Scientist: We have a 68-residue minibinder against the immunity protein Imm1 from Actinopolymorpha. How does the starting design sit?

Target sequence: MADEPERPPDRFVLAYGDGPEMAEVSNVEELDALLDRITGEARADQCPCGVHIRTEAEWDGPRMSLGIGRDFSYLTFMTWHVDGDLDPGKPTEWWCGNDRGEIPAHRGIPVQTAREAAREFVRTGDLPTNVAWADNEASP

Starting design: STKALVQRLKELLRLAKKSKEIAEIIYEITYEEYKELRKKSSPGDPDYTYETSLFIDFLAKIRKLINQ

Predicted complex (target, then binder):
Amino acid sequence: MADEPERPPDRFVLAYGDGPEMAEVSNVEELDALLDRITGEARADQCPCGVHIRTEAEWDGPRMSLGIGRDFSYLTFMTWHVDGDLDPGKPTEWWCGNDRGEIPAHRGIPVQTAREAAREFVRTGDLPTNVAWADNEASP
Amino acid sequence: STKALVQRLKELLRLAKKSKEIAEIIYEITYEEYKELRKKSSPGDPDYTYETSLFIDFLAKIRKLINQ
């Protein structure tokens, strides 16, 4: 109801879980509802997971990922990441379907911060501005 | 590099469009490659997270072809 037809590409695809599960969202309200559901499932299953978000228009286009299901998150955009100190100072496990992945130590950030970045991405299609991005190889 | 991976996946997609049988084979091979990628994950490499997401999207496209 809030949106008019003829808007530029404004659908986003979230990928999570086995197979993987794919869902489309067109606005922040749908994004938040879906992330809330994924959070509930991840906590109930005790299986924190990675969620990947991209524009629907291009399967190889801009994309981000964030962690769901722990008291902290992580955040990436393309080849960039966000440093943080909310993790236990060692790599943390996150799941995508039946396989686990690990995120390096010192990447733990507040869940609210990661979700605000996702909201900004869904609104703009561009690099979120609420965090300081670091190059994958950035080593001061 | 991610450009090389994207180019290879585009070529595989073209092959998968030739028949359902070819698409099924490509899906199985690529899914095993994706699983190996996830097992050998270097936790410190956001490129790796990006490549993982490319495989996820590719596999979804192939699955749509199989289910047509």
């Amino acid at each position: 109801m809030a949106d008019e037809p003829e808007r530029p590409p404004d659908r986003f695809v979230l990928a999570y879980g086995d197979g993987p599960e794919m869902a489309e969202v067109s606005n922040v309200e749908e994004l938040d509802a879906l992330l809330d559901r994924i959070t509930g499932e991840a906590r109930a299953d005790q299986c924190p997971c990675g969620v990947h978000i991209r524009t629907e228009a291009e399967w190889d286009g801009p994309r981000m990922s964030l962690g769901i299901g722990r008291d902290f998150s992580y955040l990436t955009f393309m080849t960039w990441h966000v440093d943080g100190d909310l993790d236990p100072g060692k790599p943390t496990e996150w799941w995508c379907g039946n396989d686990r992945g690990e995120i390096p130590a010192h990447r733990g950030i507040p869940v609210q911060t990661a979700r605000e970045a996702a909201r900004e991405f869904v609104r703009t299609g561009d690099l979120p501005t609420n965090v300081a991005w670091a190059d994958n190889e950035a080593s001061p | 590099s991610t450009k090389a991976l994207v180019q290879r996946l585009k070529e595989l997609l073209r092959l998968a469009k030739k028949s359902k049988e070819i698409a099924e084979i490509i899906y199985e091979i690529t899914y095993e490659e994706y699983k190996e990628l996830r097992k050998k994950s270097s936790p410190g490499d956001p490129d790796y997270t990006y490549e993982t997401s490319l495989f996820i999207d590719f596999l979804a496209k192939i699955r749509k072809l199989i289910n047509q």

Colleague: Every structure and outcome here is computed, and none is measured. The binder's third helix lies across the target's strands, with Y50 against target R63, M78 and T79, S53 hydrogen bonding to target R63, and D57 pairing with target R54 and R63. Binder L9, K10, F58 and K61 gather around target W59. Each step is compared with the incumbent, the best design so far.

Scientist: Would you keep L54E+K61N or drop it?

Colleague: Drop it; predicted binding suffers. In the third helix, binder L54 lay against target D60 and R63, and K61 against target W59. The variant has no reliable pose, so I can only infer that a carboxylate is unwelcome beside the target's aspartate.

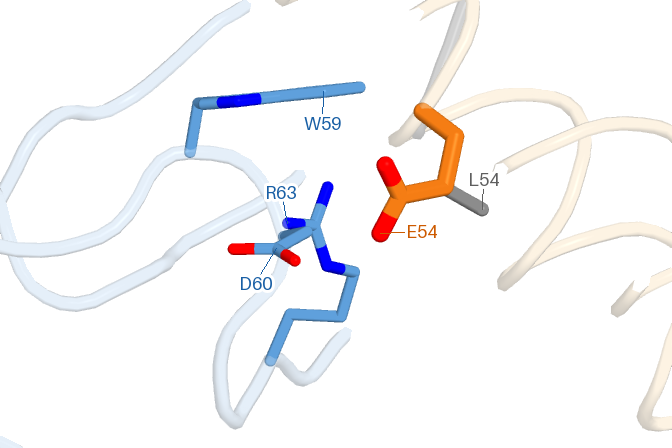
L54E laid onto the earlier pose, with the old side chain gray, the new one orange and target W59, D60 and R63 blue. Dashes in these pictures mark polar contacts in a single prediction; only those that persist from model to model count as bonds in the text.

Scientist: Which direction does affinity move with K39R+D47N?

Colleague: Sharply upward in the prediction, making this the incumbent. Binder D47, early in the third helix, only grazed the target. N47 rests on target T79 and hydrogen bonds to target N136 and E137, plausibly because an amide suits a glutamate neighbour better than an acid does. Position 39, in the second helix, has no lasting contact either way, though its share can't be separated.

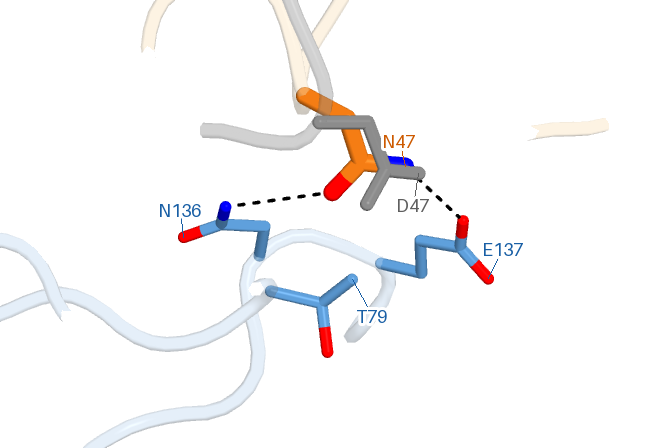
D47N beside target T79, N136 and E137.

Scientist: Is the binder improved by D57G+A60D?

Colleague: It appears so; predicted binding improves, and both carry forward. Glycine gives up binder D57's salt bridges to target R54 and R63, while the new D60, a turn along the helix, pairs with target R54 and lies on target M22. The pose shifts, and binder N47 loses its bond to target N136. The acid may be better placed here.

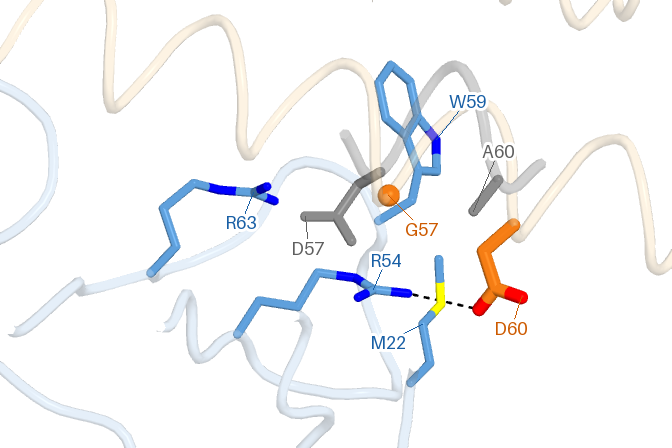
D57G+A60D with target M22, R54, W59 and R63.

Scientist: Assess whether T49L+K61H damages binding.

Colleague: It doesn't; modelled binding improves, and this becomes the incumbent. Binder T49 hardly reached the target's strands, whereas L49 settles on target S65, Y74 and T76. Binder H61 meets target W59 as the lysine did, and loop residue S41 gains bonds to the backbone of target R100 and G101. Better hydrophobic filling by leucine is a likely contributor, though it isn't isolated.

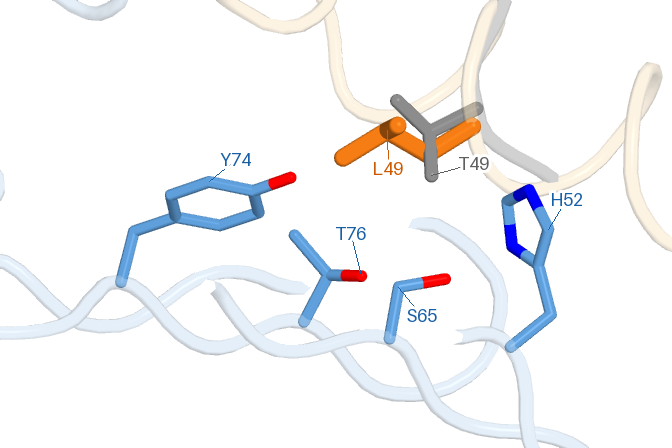
T49L among target H52, S65, Y74 and T76.

Scientist: Summarise the consequence of K10R+S53F.

Colleague: Greatly reduced predicted binding. In the first helix, binder R10 retains the lysine's contacts with target W59 and D60. Binder F53 loses serine's side-chain hydrogen bond to target R63, and L49 comes off target S65. I suspect the ring is too bulky there.

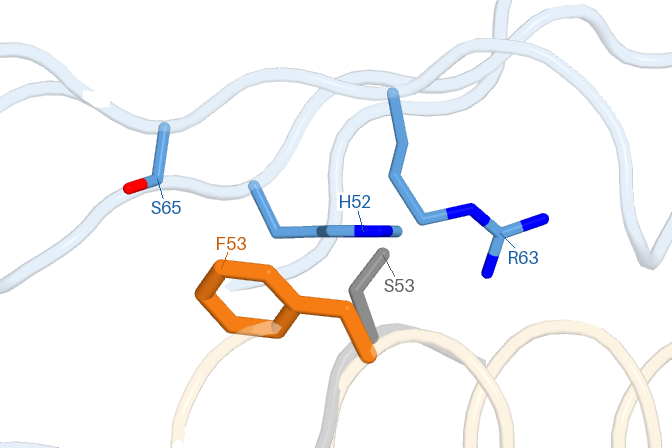
S53F near target H52, R63 and S65.

Scientist: Keep or drop N47M+D60L?

Colleague: Drop it; computed binding falls a long way. Binder M47 gains packing on target T79, which asparagine by now only brushes. Binder L60 still covers target M22 but cannot form the salt bridge to target R54, probably the costlier change.

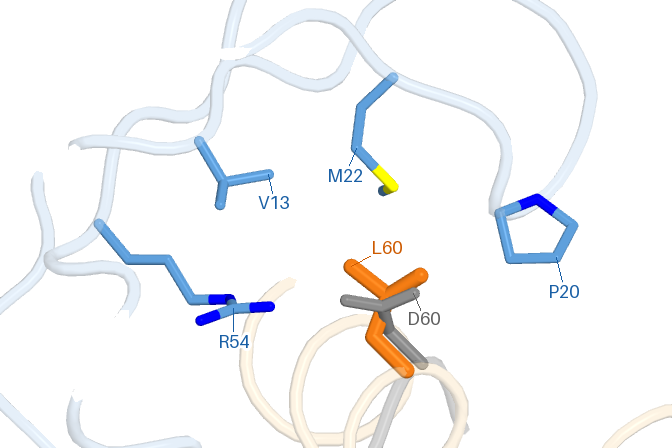
D60L with target V13, P20, M22 and R54.

Scientist: Where does affinity go with T2Q+G57H?

Colleague: Steeply downward, as modelled. Binder position 2 stays marginal. Binder H57 presses on target V13, H52 and R54, where glycine scarcely touched anything, but K10 leaves target W59 and R38 loses its hold on target D18. The added bulk may disturb the seating.

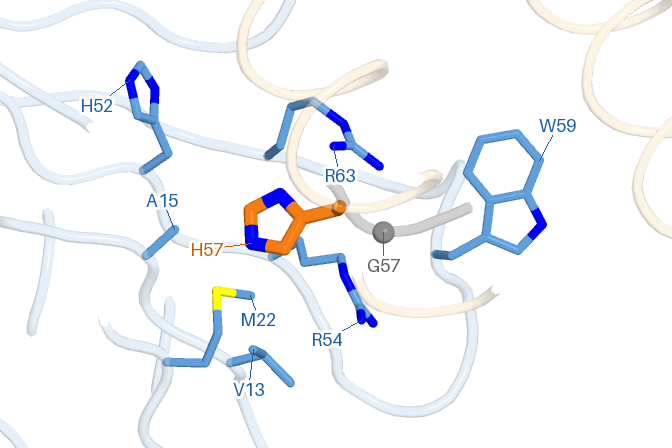
G57H amid target V13, H52, R54 and W59.

Scientist: Does N47G+L54R improve the binder?

Colleague: It appears not; predicted binding is much worse. Binder N47 had little contact to lose, while L54 lay on target W59 and D60. No trustworthy pose emerges to explain it. Arginine might be repelled by target R63, and glycine might loosen the helix.

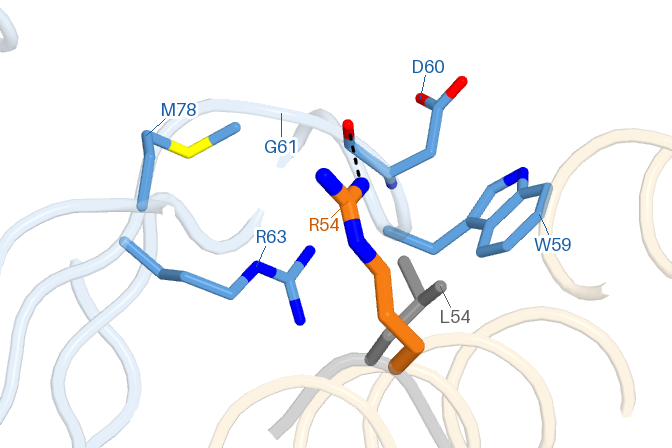
L54R near target W59, D60 and R63.

Scientist: Assess whether R39T+S53Q harms binding.

Colleague: It does, severely, in the prediction. Binder position 39 only skims target D99 before and after. Binder Q53 keeps the backbone bond to target R63 but loses serine's side-chain bond and packing there. Polarity alone seems insufficient; length probably matters too.

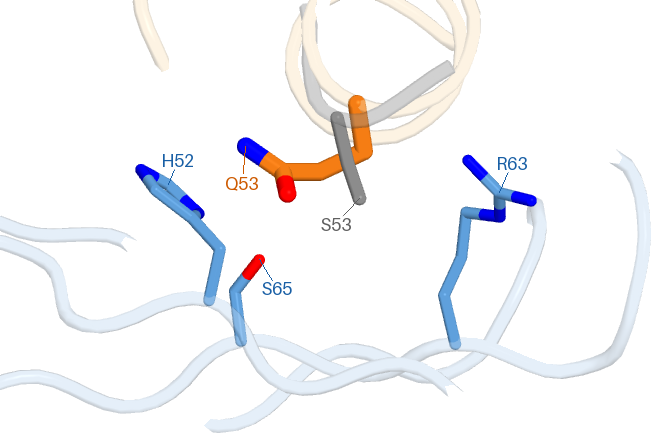
S53Q with target H52, R63 and S65.

Scientist: Sum up the effect of S41Q+F58R.

Colleague: Much weaker expected binding. Binder S41 bonded to the backbone of target R100 and G101, and glutamine finds no stable partner. Binder R58 still lies on target W59, as phenylalanine did, but L13 loses contact with that ring. Either replacement could be responsible.

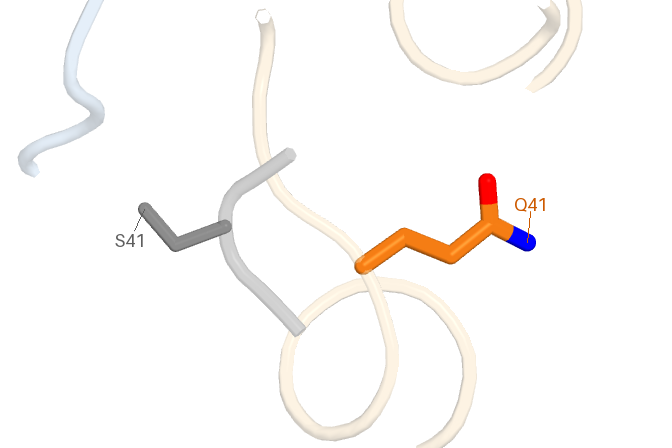
S41Q, with the old binder laid onto the new pose and no target residue close enough to draw.

Scientist: Would you keep L54Y+G57S?

Colleague: No; predicted binding suffers badly. Binder Y54 keeps leucine's partners, adds target R63 and bonds to the backbone of target D60. Binder S57, unlike glycine, bonds to target R63 and the backbone of target W59. Farther off, binder R38 loses target D18. The local gains don't explain the outcome, a warning against trusting extra hydrogen bonds.

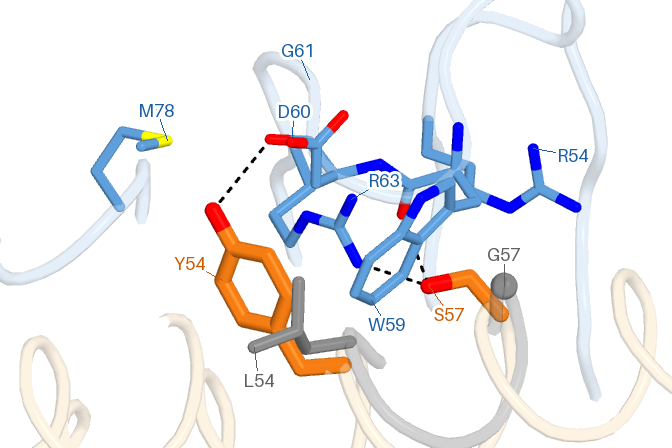
L54Y+G57S beside target R54, W59, D60 and R63.

Scientist: Which way does affinity move with S53A+L54I?

Colleague: Downward, by the prediction. Binder A53 preserves serine's packing and backbone bond but has no hydroxyl for target R63. Binder I54 trades leucine's contact with target W59 for target R63. Even conservative replacements appear to upset this stretch.

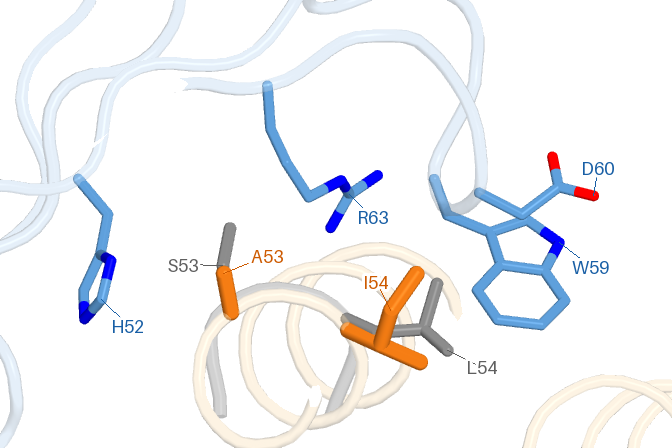
S53A+L54I with target H52, W59, D60 and R63.

Scientist: Is the design improved by G44N+D60Q?

Colleague: It appears not; modelled binding worsens. In the loop, binder G44 made backbone bonds to target E102 and R107, and asparagine holds neither. Binder Q60 stays on target M22 but offers target R54 only a neutral hydrogen bond, presumably a poorer match than aspartate's charge.

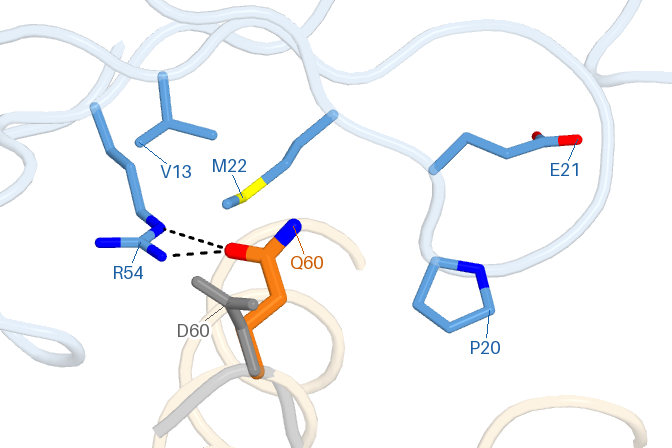
D60Q near target P20, M22 and R54.

Scientist: Assess whether S41T+Y50E damages binding.

Colleague: It does; the predicted loss is large. Binder T41 fails to keep serine's bonds to the target backbone, and nearby G44 loses its bonds too. Binder E50 still meets target R63 and M78 but drops target T79 and forms no salt bridge. Tyrosine's broad ring may suit this surface better.

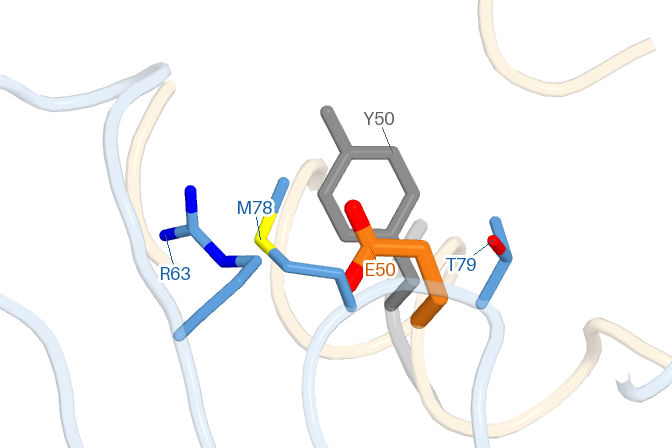
Y50E against target R63, M78 and T79.

Scientist: Summarise the consequence of P46G+L49I.

Colleague: Reduced computed binding. Binder P46, at the head of the third helix, nestled against target T76, T79, H81 and N136; glycine makes just a backbone bond to target N136. Binder I49 exchanges leucine's patch around target Y74 for target I103. Both plausibly leave surface unfilled.

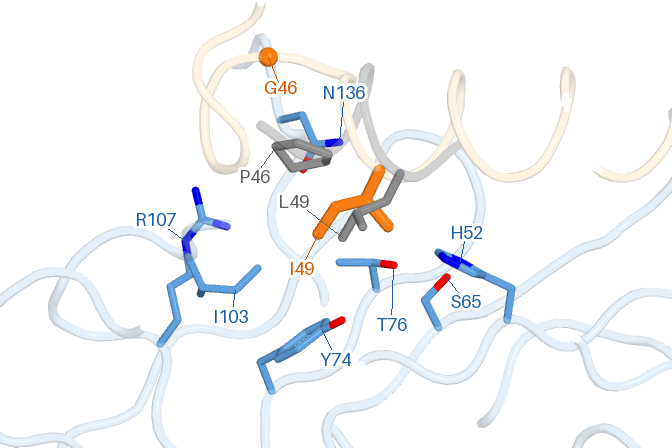
P46G+L49I with target S65, Y74, T76, I103 and N136.

Scientist: Keep or drop L13M+G57Q?

Colleague: Drop it; expected binding declines sharply. Binder M13 rests on target W59 as leucine did. Binder Q57 fills the space glycine left, bonding to target R54, R63 and the backbone of target T55 and E58, but the pose shifts and binder R38 parts from target D18. As with histidine and serine, a side chain here may cost more than it earns.

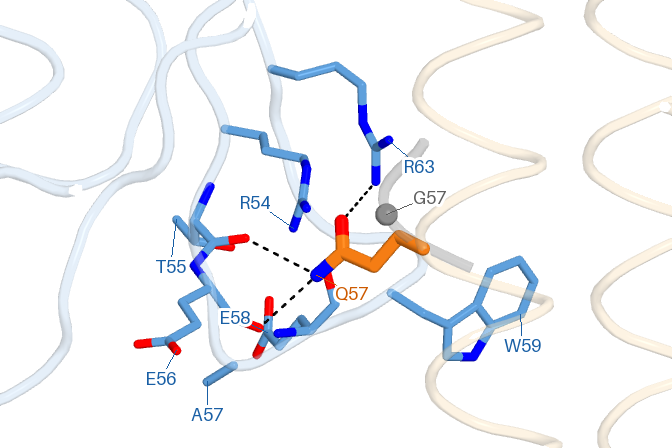
G57Q among target R54, T55, E58, W59 and R63.

Scientist: Which direction does affinity take with L13F+I56Y?

Colleague: Neither; predicted affinity stays about level, and the incumbent stands. Binder F13 remains on target W59. Binder Y56 extends isoleucine's contact with target A15 and P20 to target M22, H52 and C96, while R38 loses target D18. Gains and losses may cancel.

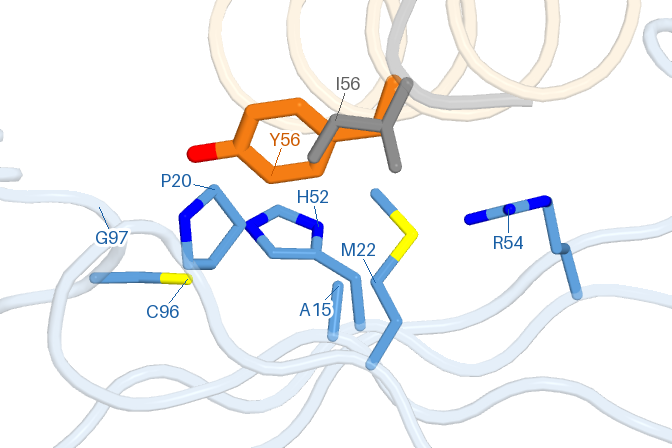
I56Y with target A15, P20, M22, H52 and C96.

Scientist: Is the binder improved by R38K+G44W?

Colleague: It appears not; the prediction hardly changes, so the incumbent stays. Binder K38 pairs with target D99, where arginine paired with target D18. Binder W44 keeps glycine's backbone bond to target E102, loses that to target R107, and spreads over target W94, W95, C96 and I103. That packing may offset binder S41's lost bonds.

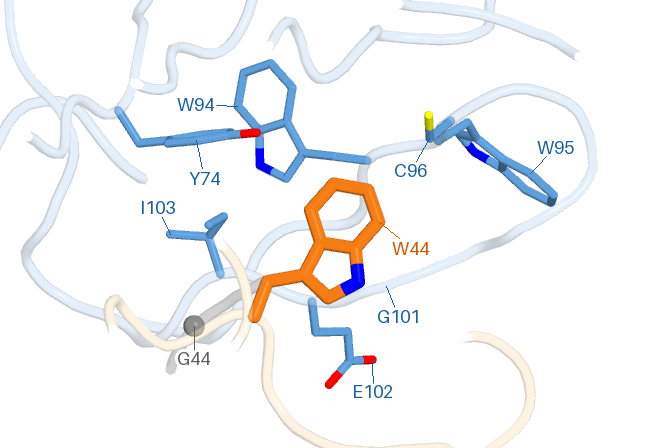
G44W beside target W94, W95, C96, E102 and I103.

Scientist: Assess whether R39Y+L49K hurts binding.

Colleague: It does; modelled binding suffers. Binder Y39 loses arginine's faint touch on target D99. Binder K49 reaches target H52, Y74, T76 and I103 and hydrogen bonds to that tyrosine, but leaves target S65. Burying a charge where leucine sat is probably costly.

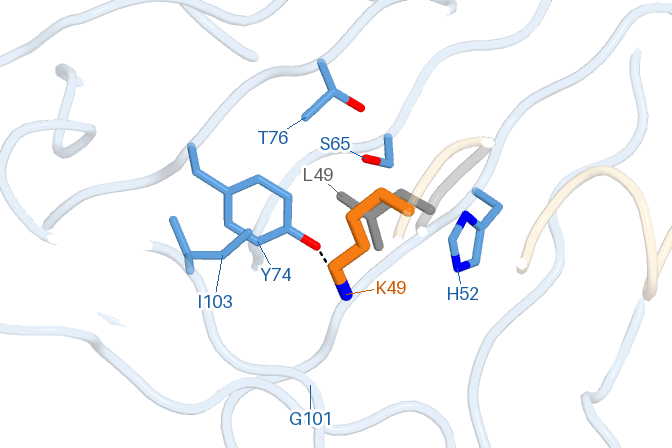
L49K with target H52, S65, Y74, T76 and I103.

Scientist: Which design is best overall?

Colleague: The one carrying K39R+D47N+T49L+D57G+A60D+K61H. It has a confidently modelled interface and is predicted to bind far better than the start.

Final design: STKALVQRLKELLRLAKKSKEIAEIIYEITYEEYKELRRKSSPGDPNYLYETSLFIGFLDHIRKLINQ

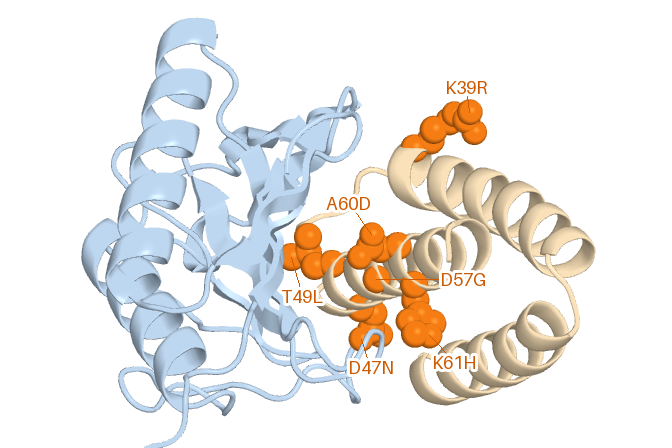
The whole final complex, target pale blue and binder pale orange, with side chains that differ from the start as orange spheres.

Scientist: What does this target want from a binder?

Colleague: Replacements came in pairs, so each preference is an inference. The predictions favor a closely seated third helix on the binder: proline at 46, leucine at 49 against target Y74, tyrosine at 50 over target M78, and a small hydroxyl at 53 for target R63. They favor glycine at 57, with an acid at 60 for target R54. Target W59 is best surrounded by hydrophobic binder residues at 9, 13, 54 and 58, alongside K10 and H61.

Around the binder's loop, they favor serine at 41 and a backbone at 44 able to bond to target E102, with a basic residue at 38 for a target aspartate. Large rings at binder 13, 44 and 56 look tolerable but bring no net gain. The things to avoid are charge at binder 49 or 54, an acid at 47 or 50, bulk at 53 or 57, and a neutral residue at 60.